# Nanobody variants against the Frizzled-9 FZ domain

Target, the FZ domain of human Frizzled-9: RGAAPCQAVEIPMCRGIGYNLTRMPNLLGHTSQGEAAAELAEFAPLVQYGCHSHLRFFLCSLYAPMCTDQVSTPIPACRPMCEQARLRCAPIMEQFNFGWPDSLDCARLPTRNDPHALCMEA

Starting nanobody, numbered sequentially rather than by an antibody scheme: QWQLVESGGGLVQAGGSLRLSCTASGFTISEYPNGWYRQTAGNEREWVAFILLNGGTIYADSVKGRFTISRDNAKNTVYLQMNSLKPEDTAVYYCAASRRNRIASSWGQGTPVTVSS

Computed backbone of the complex, before any changes:
């Protein structure tokens, strides 16, 4: 089976993040950008709060992962980016009554030295 | 059973003001973060404003400076004061409260707002 074709990033939160192409399904299991966007929109208040300068990029890298014709799989954030987002945002998330989601467990993301997976750094 | 009921929507001319209300029943609104969302036909629901557990308020950029969220705990009610309304603010407005691990998990039925030019 060939690689799924790249599609233009259409999720509103993820426009202008540094890449224009994404691919479904994402690592969270969404099969369309519409499905991903609906779930991602829940984070809008946290992103606006501004607990971490790269939170929007980190979230977009999972919900609308970068797609290029040079790599056949979606390219997510690297684990350190997730860890920084969690470190900076988890304390304030209590005020949102919103814990760090299990679906965003940083241990599930590749390290920068993983020989089997590409990932993005800030 | 948790319920949120929005009211105060209507038709208003651009530049006008409206005040939306959202009354909670079955729970105490001040014990949960809560906020307002809006949705236009054919589009995704968009976050507008939120009150945190500590009482802090945050706003989407599209409404900052024009809209004010507030809460009256004695009435178990959240308000959205909308000033300097624009046609782009036309939408159905929904009140939401946060449950654990969900920023917006309990919703009202919505109150429509139409801003005419």
């Amino acid at each position: 089976r060939g690689a799924a074709p790249c599609q233009a990033v259409e999720i509103p939160m993820c426009r202008g993040i540094g890449y224009n192409l994404t691919r479904m399904p994402n690592l969270l299991g969404h099969t369309s950008q519409g499905e991903a966007a609906a779930e991602l929109a829940e984070f809008a208040p946290l992103v606006q709060y501004g607990c971490h300068s790269h939170l929007r990029f980190f979230l977009c890298s999972l919900y609308a992962p970068m797609c290029t014709d040079q790599v056949s799989t979606p390219i997510p954030a690297c684990r350190p980016m997730c860890e920084q987002a969690r470190l900076r945002c988890a304390p304030i998330m209590e005020q949102f009554n919103f814990g760090w989601p299990d679906s965003l467990d940083c241990a599930r993301l590749p390290t920068r030295n993983d020989p089997h997976a590409l990932c993005m750094e800030a | 059973q948790w319920q949120l009921v929005e009211s105060g929507g209507g038709l208003v001319q651009a530049g006008g003001s409206l005040r939306l209300s959202c009354t909670a029943s079955g729970f105490t609104i001040s014990e949960y973060p809560n906020g307002w969302y809006r949705q236009t036909a054919g589009n995704e629901r968009e976050w507008v404003a939120f009150i945190l557990l500590n009482g802090g308020t945050i706003y989407a950029d599209s409404v900052k400076g024009r809209f004010t969220i507030s809460r009256d705990n004695a009435k178990n009610t959240v308000y959205l004061q909308m000033n300097s309304l624009k046609p782009e603010d036309t939408a159905v407005y929904y009140c939401a409260a946060s449950r654990r691990n969900r920023i917006a998990s309990s919703w009202g039925q919505g109150t429509p707002v139409t801003v005419s030019s």

Every structure and binding effect described here was computed, and none was measured.

## 1. Ile103→His

Against the target, Ile103→His in CDR3 made for an essentially unchanged binder in the prediction. Isoleucine had packed against target Glu42 and Phe98, hydrogen-bonding to Glu42 through its backbone. Histidine kept both neighbours, added target Phe96 and bonded to the Glu42 backbone, apparently an even exchange. The starting design remained the parent.

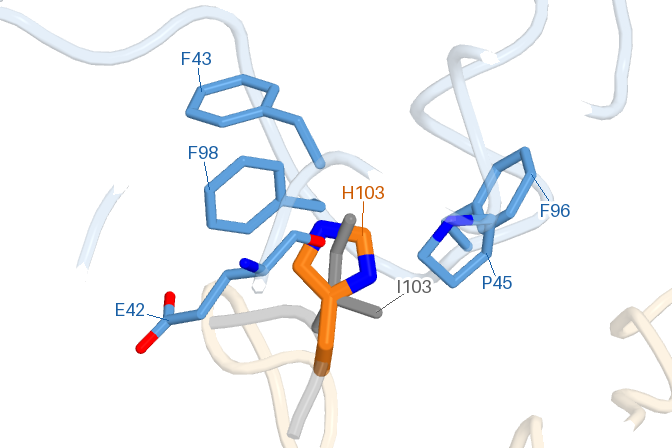
Ile103→His, with the old side chain gray, the new one orange and target residues, including Glu42, Phe96 and Phe98, blue. Here and below, any dashes link polar atoms that lie close in one sampled model; the description keeps to bonds found in a majority of the models.

## 2. Leu53→Ser

The Leu53→Ser form of the binder was predicted to grip the target less tightly. This CDR2 leucine had rested against target Gln95, with a hydrogen bond joining their backbones. Serine only grazed Gln95 and was probably too short to support that arrangement. The parent was kept.

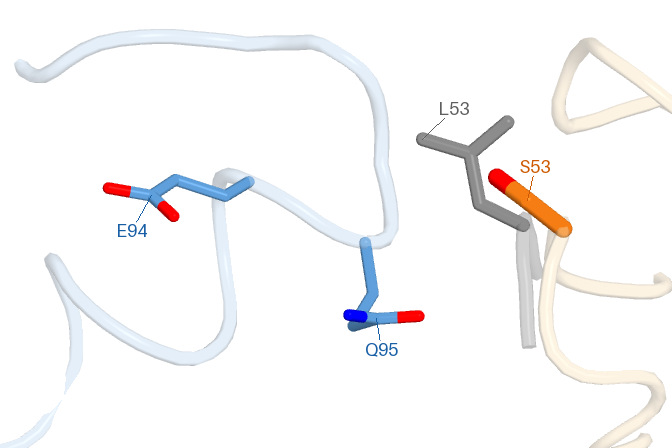
Leu53→Ser beside target Glu94 and Gln95.

## 3. Ile58→Val

With Ile58→Val in CDR2, the computed affinity of the binder for the target rose. Isoleucine had contacted target Pro45 and Phe96. Valine kept Phe96 but exchanged Pro45 for Gln48 and Tyr49, suggesting that a branched side chain one carbon smaller sat better against this target helix. The variant became the parent.

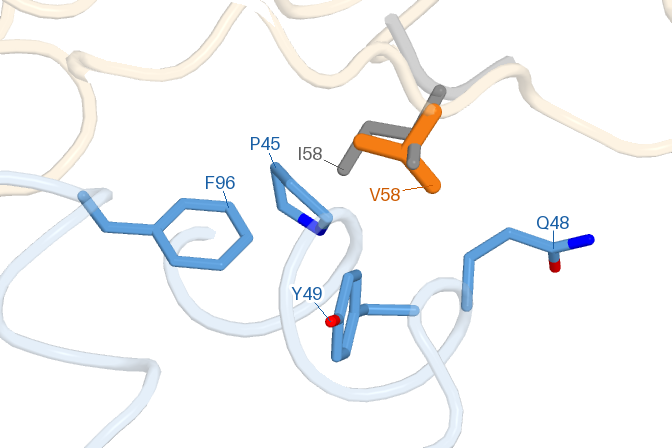
Ile58→Val with target Pro45, Gln48, Tyr49 and Phe96.

## 4. Pro33→Tyr, Tyr59→Gln and Arg102→Asn

Bearing Pro33→Tyr, Tyr59→Gln and Arg102→Asn, one in each CDR, the binder was predicted to bind far less strongly. The pose shifted, and Tyr33 met target Glu42, whereas proline had lain against Phe96 and Asn97. Gln59 lost the backbone hydrogen bond to target Gln48, and neutral Asn102 could not replace arginine's salt bridge to target Glu42. No single mutation could be blamed, and none was kept.

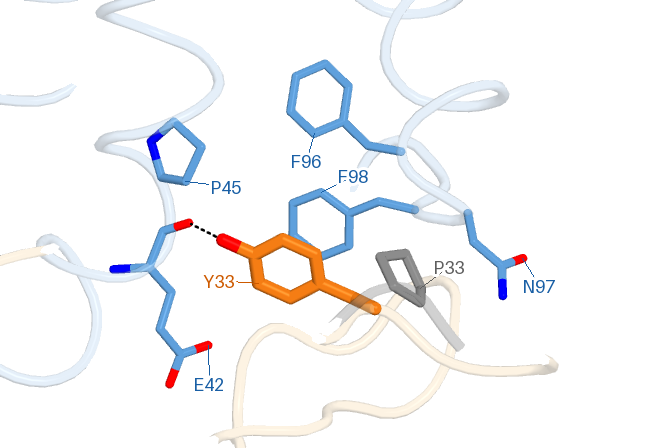
Pro33→Tyr, with the old binder laid onto the new pose, near target Glu42, Phe96 and Asn97.

## 5. Pro33→Leu

Pro33→Leu in CDR1 made for a worse predicted binder against the target. Leucine retained proline's contact with target Phe96 but not with Asn97, and the salt bridge from binder Arg102 to target Glu42 disappeared. Proline's compact, rigid ring may have helped seat the surrounding loops, and it stayed in the parent.

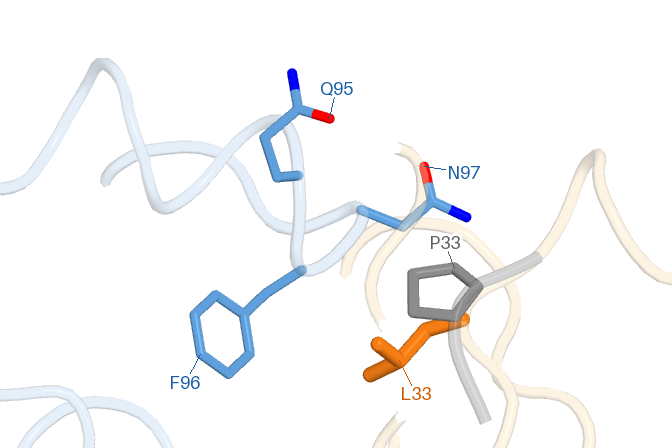
Pro33→Leu with target Gln95, Phe96 and Asn97.

## 6. Gly56→Asp

The Gly56→Asp form gripped the target slightly more tightly in the model. Glycine at this CDR2 position had made no lasting contact, while aspartate hydrogen-bonded to target Tyr49, whose hydroxyl is a natural partner for a carboxylate. Binder Val58 lost contact with target Phe96, possibly limiting the gain. Asp56 was carried forward alongside Val58.

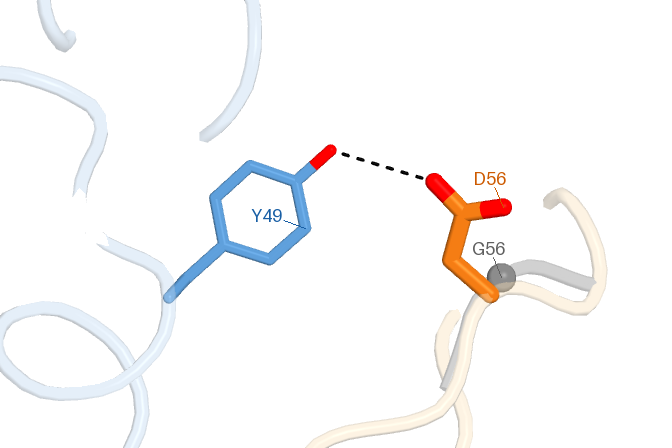
Gly56→Asp beside target Tyr49.

## 7. Leu52→Ser, Asn54→Thr and Arg99→Asp

With Leu52→Ser and Asn54→Thr in CDR2 and Arg99→Asp in CDR3, predicted affinity fell sharply. In the parent, Leu52 had nestled among target Tyr49, Ile92, Gln95 and Phe96, Asn54 had bonded to target Gln95, and Arg99 had only brushed target Asn97. The variant could not be placed reliably, so its contacts were unknown. Loss of leucine's hydrophobic bulk was a plausible cause but was not tested alone. The parent stood.

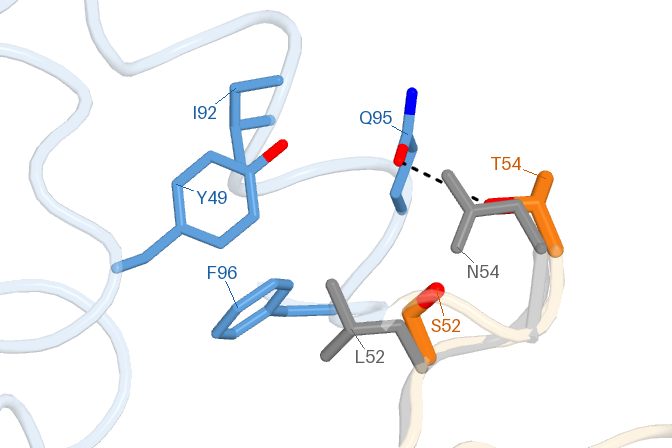
Leu52→Ser and Asn54→Thr with target Tyr49, Ile92, Gln95 and Phe96.

## 8. Arg100→Gly

Bearing the Arg100→Gly substitution in CDR3, the binder bound with about the same computed strength. Arginine and glycine alike only skimmed target Asn97, so the long, charged side chain seemed to contribute little. The mutation was not retained.

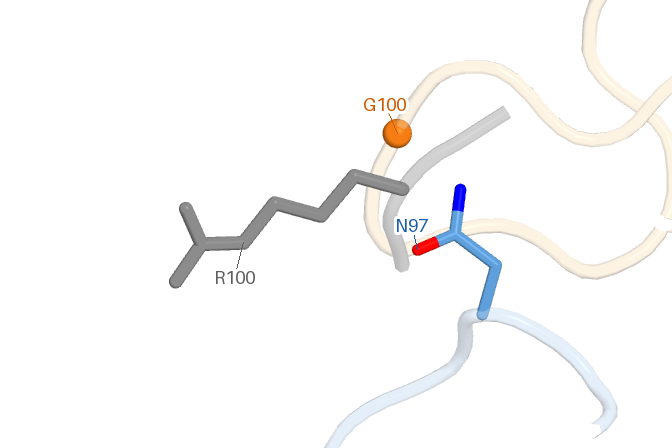
Arg100→Gly near target Asn97.

## 9. Val58→Ile

Against the target, the reversion Val58→Ile made for a worse binder in the model. Valine had contacted target Gln48 and Tyr49, whereas isoleucine met Pro45, Tyr49 and Phe96. Binder Asp56 lost its bond to target Tyr49, and binder Ile103 lost its hold on target Glu42. The extra carbon appeared to cost more elsewhere than it gained locally, and Val58 stayed.

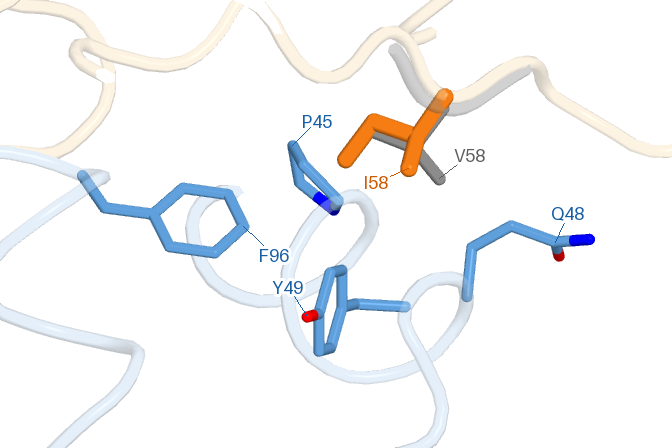
Val58→Ile with target Pro45, Gln48, Tyr49 and Phe96.

## 10. Val58→Tyr

The Val58→Tyr form was predicted to grip the target far less tightly. Tyrosine lay against target Tyr49 and Phe96 but gave up Gln48. Binder Leu52 and Asp56 both lost contact with target Tyr49, suggesting that the large ring crowded its neighbours away. The parent was unchanged.

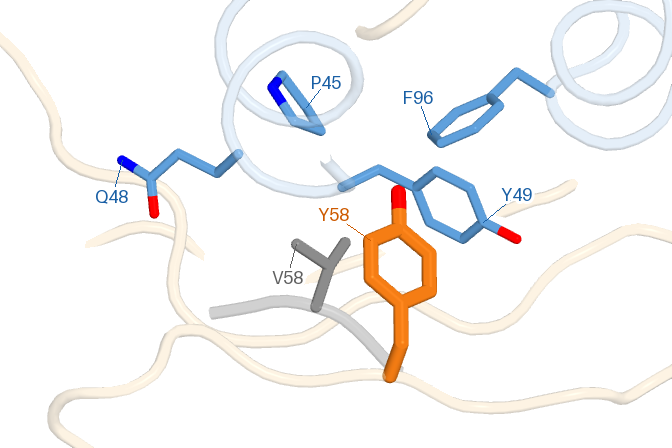
Val58→Tyr among target Pro45, Gln48, Tyr49 and Phe96.

## 11. Leu53→Lys

With Leu53→Lys, modelled affinity stayed about where it was. Lysine lost leucine's backbone bond to target Gln95 but still packed against that residue, and it hydrogen-bonded to target Asn97 and the Glu94 backbone. Its long aliphatic stem probably stood in for leucine as serine could not. The parent kept Leu53.

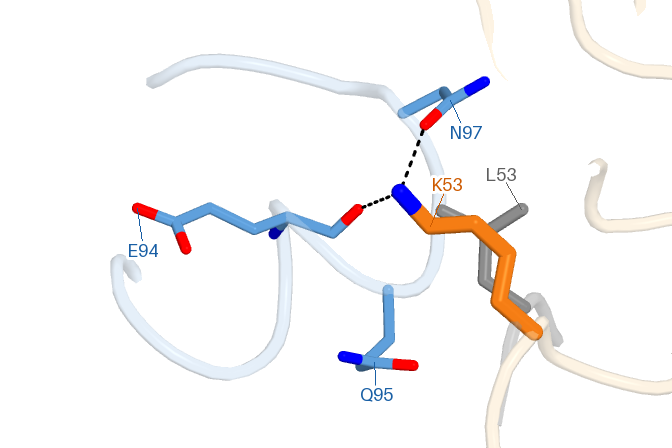
Leu53→Lys with target Glu94, Gln95 and Asn97.

## 12. Ile103→Leu

Bearing Ile103→Leu, the binder bound the target with roughly unchanged predicted strength. Leucine stayed against target Glu42, though without the backbone hydrogen bond, and traded target Phe98 for Pro45 and Phe96. As with histidine, the site seemed to accept another shape of similar size. Ile103 was retained.

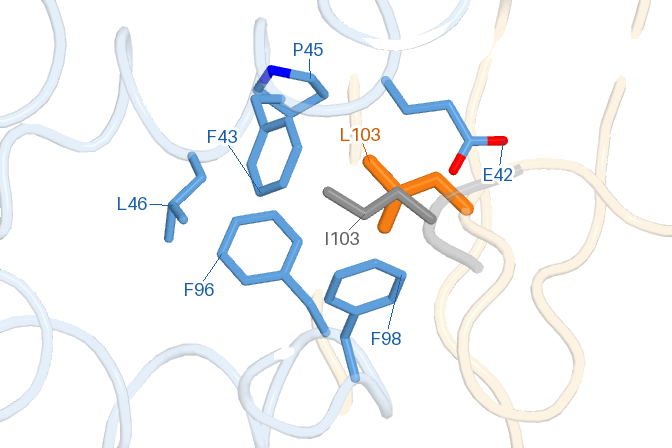
Ile103→Leu near target Glu42, Pro45, Phe96 and Phe98.

## 13. Asp56→Glu, Val58→Ile and Arg100→Gly

Together, Asp56→Glu, Val58→Ile and Arg100→Gly made for a slightly worse predicted binder. Glu56 kept the hydrogen bond to target Tyr49 and also leaned against it, while position 58 moved from target Gln48 and Tyr49 to Pro45 and Phe96. Position 100 remained peripheral. The longer acid may have softened the cost of isoleucine, although it was not tested alone. The variant was set aside.

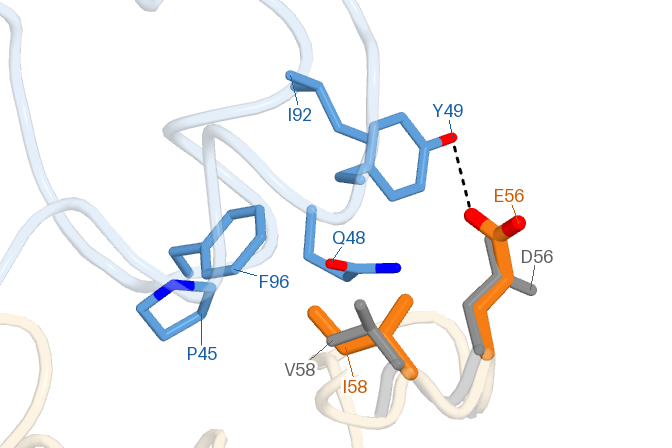
Val58→Ile and Asp56→Glu near target Pro45, Gln48, Tyr49 and Phe96.

## 14. Leu53→Thr, Arg99→Thr and Asn101→Lys

The form carrying Leu53→Thr, Arg99→Thr and Asn101→Lys gripped the target less tightly in the prediction. Thr53 hydrogen-bonded to target Gln95 but lacked leucine's packing, and Thr99, like arginine, hardly reached target Asn97. Lys101 lost asparagine's bond to the backbone of target Gly99, while binder Arg102 lost its salt bridge to target Glu42. These effects could not be separated, and the parent was kept.

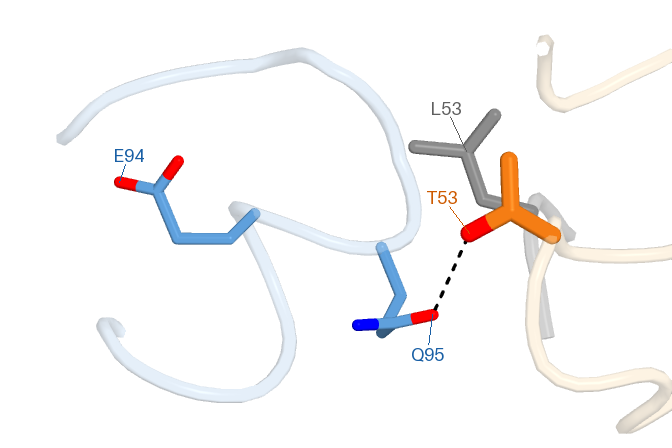
Leu53→Thr beside target Glu94 and Gln95.

## 15. Ala104→Arg

With Ala104→Arg in CDR3, computed affinity fell. Alanine had lightly touched target Glu42, but arginine found no stable partner despite its complementary charge. The Arg102 salt bridge and Ile103 backbone bond from the binder to that glutamate both vanished, suggesting that added bulk or charge had unsettled the loop. Ala104 stayed.

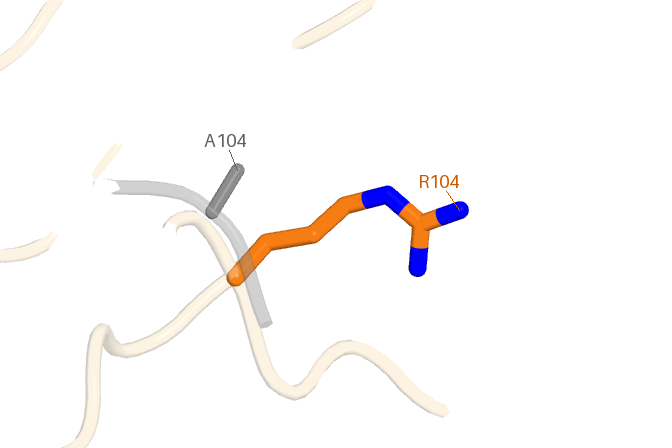
Ala104→Arg, with no target residue close enough to be drawn.

## 16. Leu52→Ile, Asn101→Gly and Ser105→Gly

Bearing Leu52→Ile, Asn101→Gly and Ser105→Gly, the binder was predicted to bind the target more strongly. Ile52 preserved leucine's contacts with target Tyr49, Ile92, Gln95 and Phe96. Gly101 gave up the bond to target Gly99, and position 105 in CDR3 had no steady contact before or after. Binder Val58 gained packing against target Phe96, as did binder Arg102 against target Glu42. The contacts at the mutated sites did not explain the gain, and no one mutation could be credited. All three entered the parent.

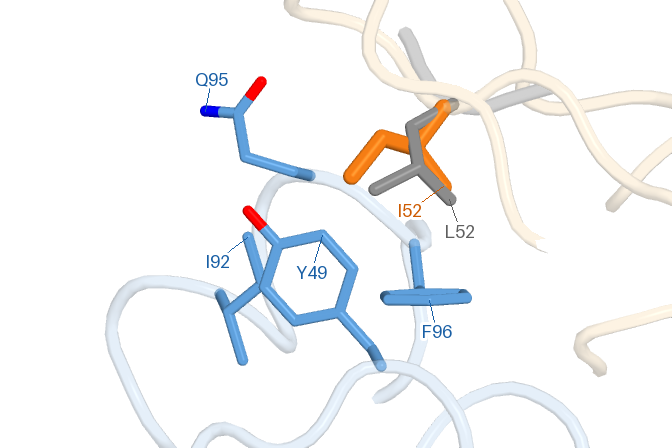
Leu52→Ile among target Tyr49, Ile92, Gln95 and Phe96.

## 17. Glu31→Asp, Ile52→Leu and Val58→Ile

Against the target, Glu31→Asp, Ile52→Leu and Val58→Ile made for a far worse binder in the model. Neither acid at position 31 in CDR1 engaged the target steadily. Leu52 lost target Tyr49 and Ile92, Ile58 exchanged target Gln48 and Tyr49 for Pro45, and binder Asp56 also let go of Tyr49. This joint retreat from one tyrosine probably contributed to the drop. The parent stood.

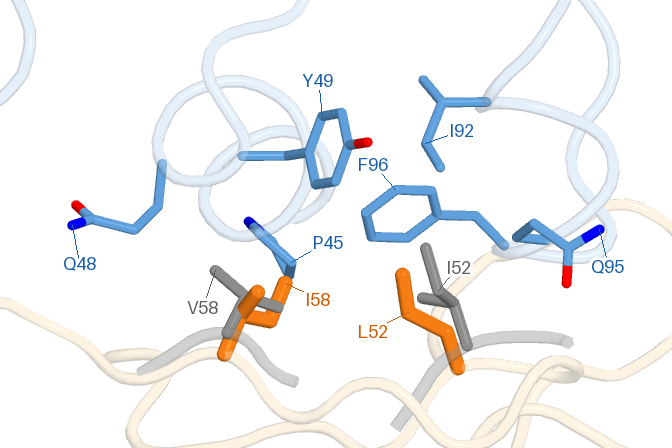
Ile52→Leu and Val58→Ile near target Pro45, Gln48, Tyr49, Ile92 and Phe96.

## Final design and the target's preferences

The best design was variant 16, which carried Leu52→Ile, Gly56→Asp, Ile58→Val, Asn101→Gly and Ser105→Gly. It was predicted to bind far better than the start, with a confidently modelled interface.

Final sequence: QWQLVESGGGLVQAGGSLRLSCTASGFTISEYPNGWYRQTAGNEREWVAFIILNGDTVYADSVKGRFTISRDNAKNTVYLQMNSLKPEDTAVYYCAASRRGRIAGSWGQGTPVTVSS

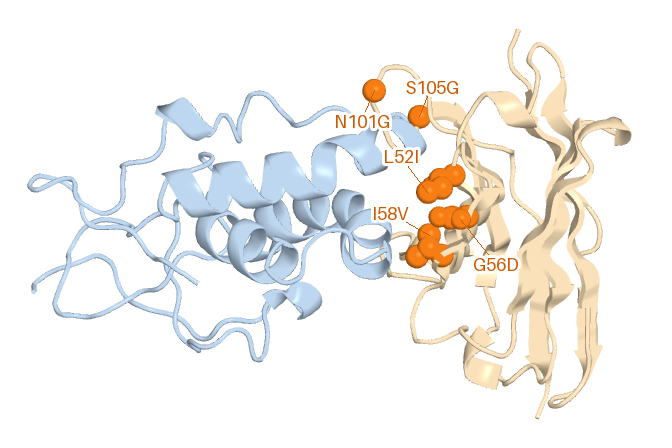
The whole final complex, with the target pale blue, the binder pale orange and side chains that differ from the start as orange spheres.

The predictions favored a CDR2 fitted closely around target Tyr49, Gln95 and Phe96. That meant a branched hydrophobic residue at binder position 52, a side chain as long as leucine or lysine at 53, an acid at 56 to bond with Tyr49, and compact valine at 58. Binder Pro33 covered target Phe96 and Asn97, while framework Trp47 and Asp61, never varied, held target Gln48.

In CDR3, the predictions favored keeping binder Arg102 paired with target Glu42, since every variant seen to lose that salt bridge fared worse. Isoleucine, leucine or histidine served at 103, and glycine was accepted at 100 and, in combination, at 101 and 105. They argued against isoleucine or tyrosine at 58, replacing Pro33, arginine at 104, and small polar residues at 53 and probably 52.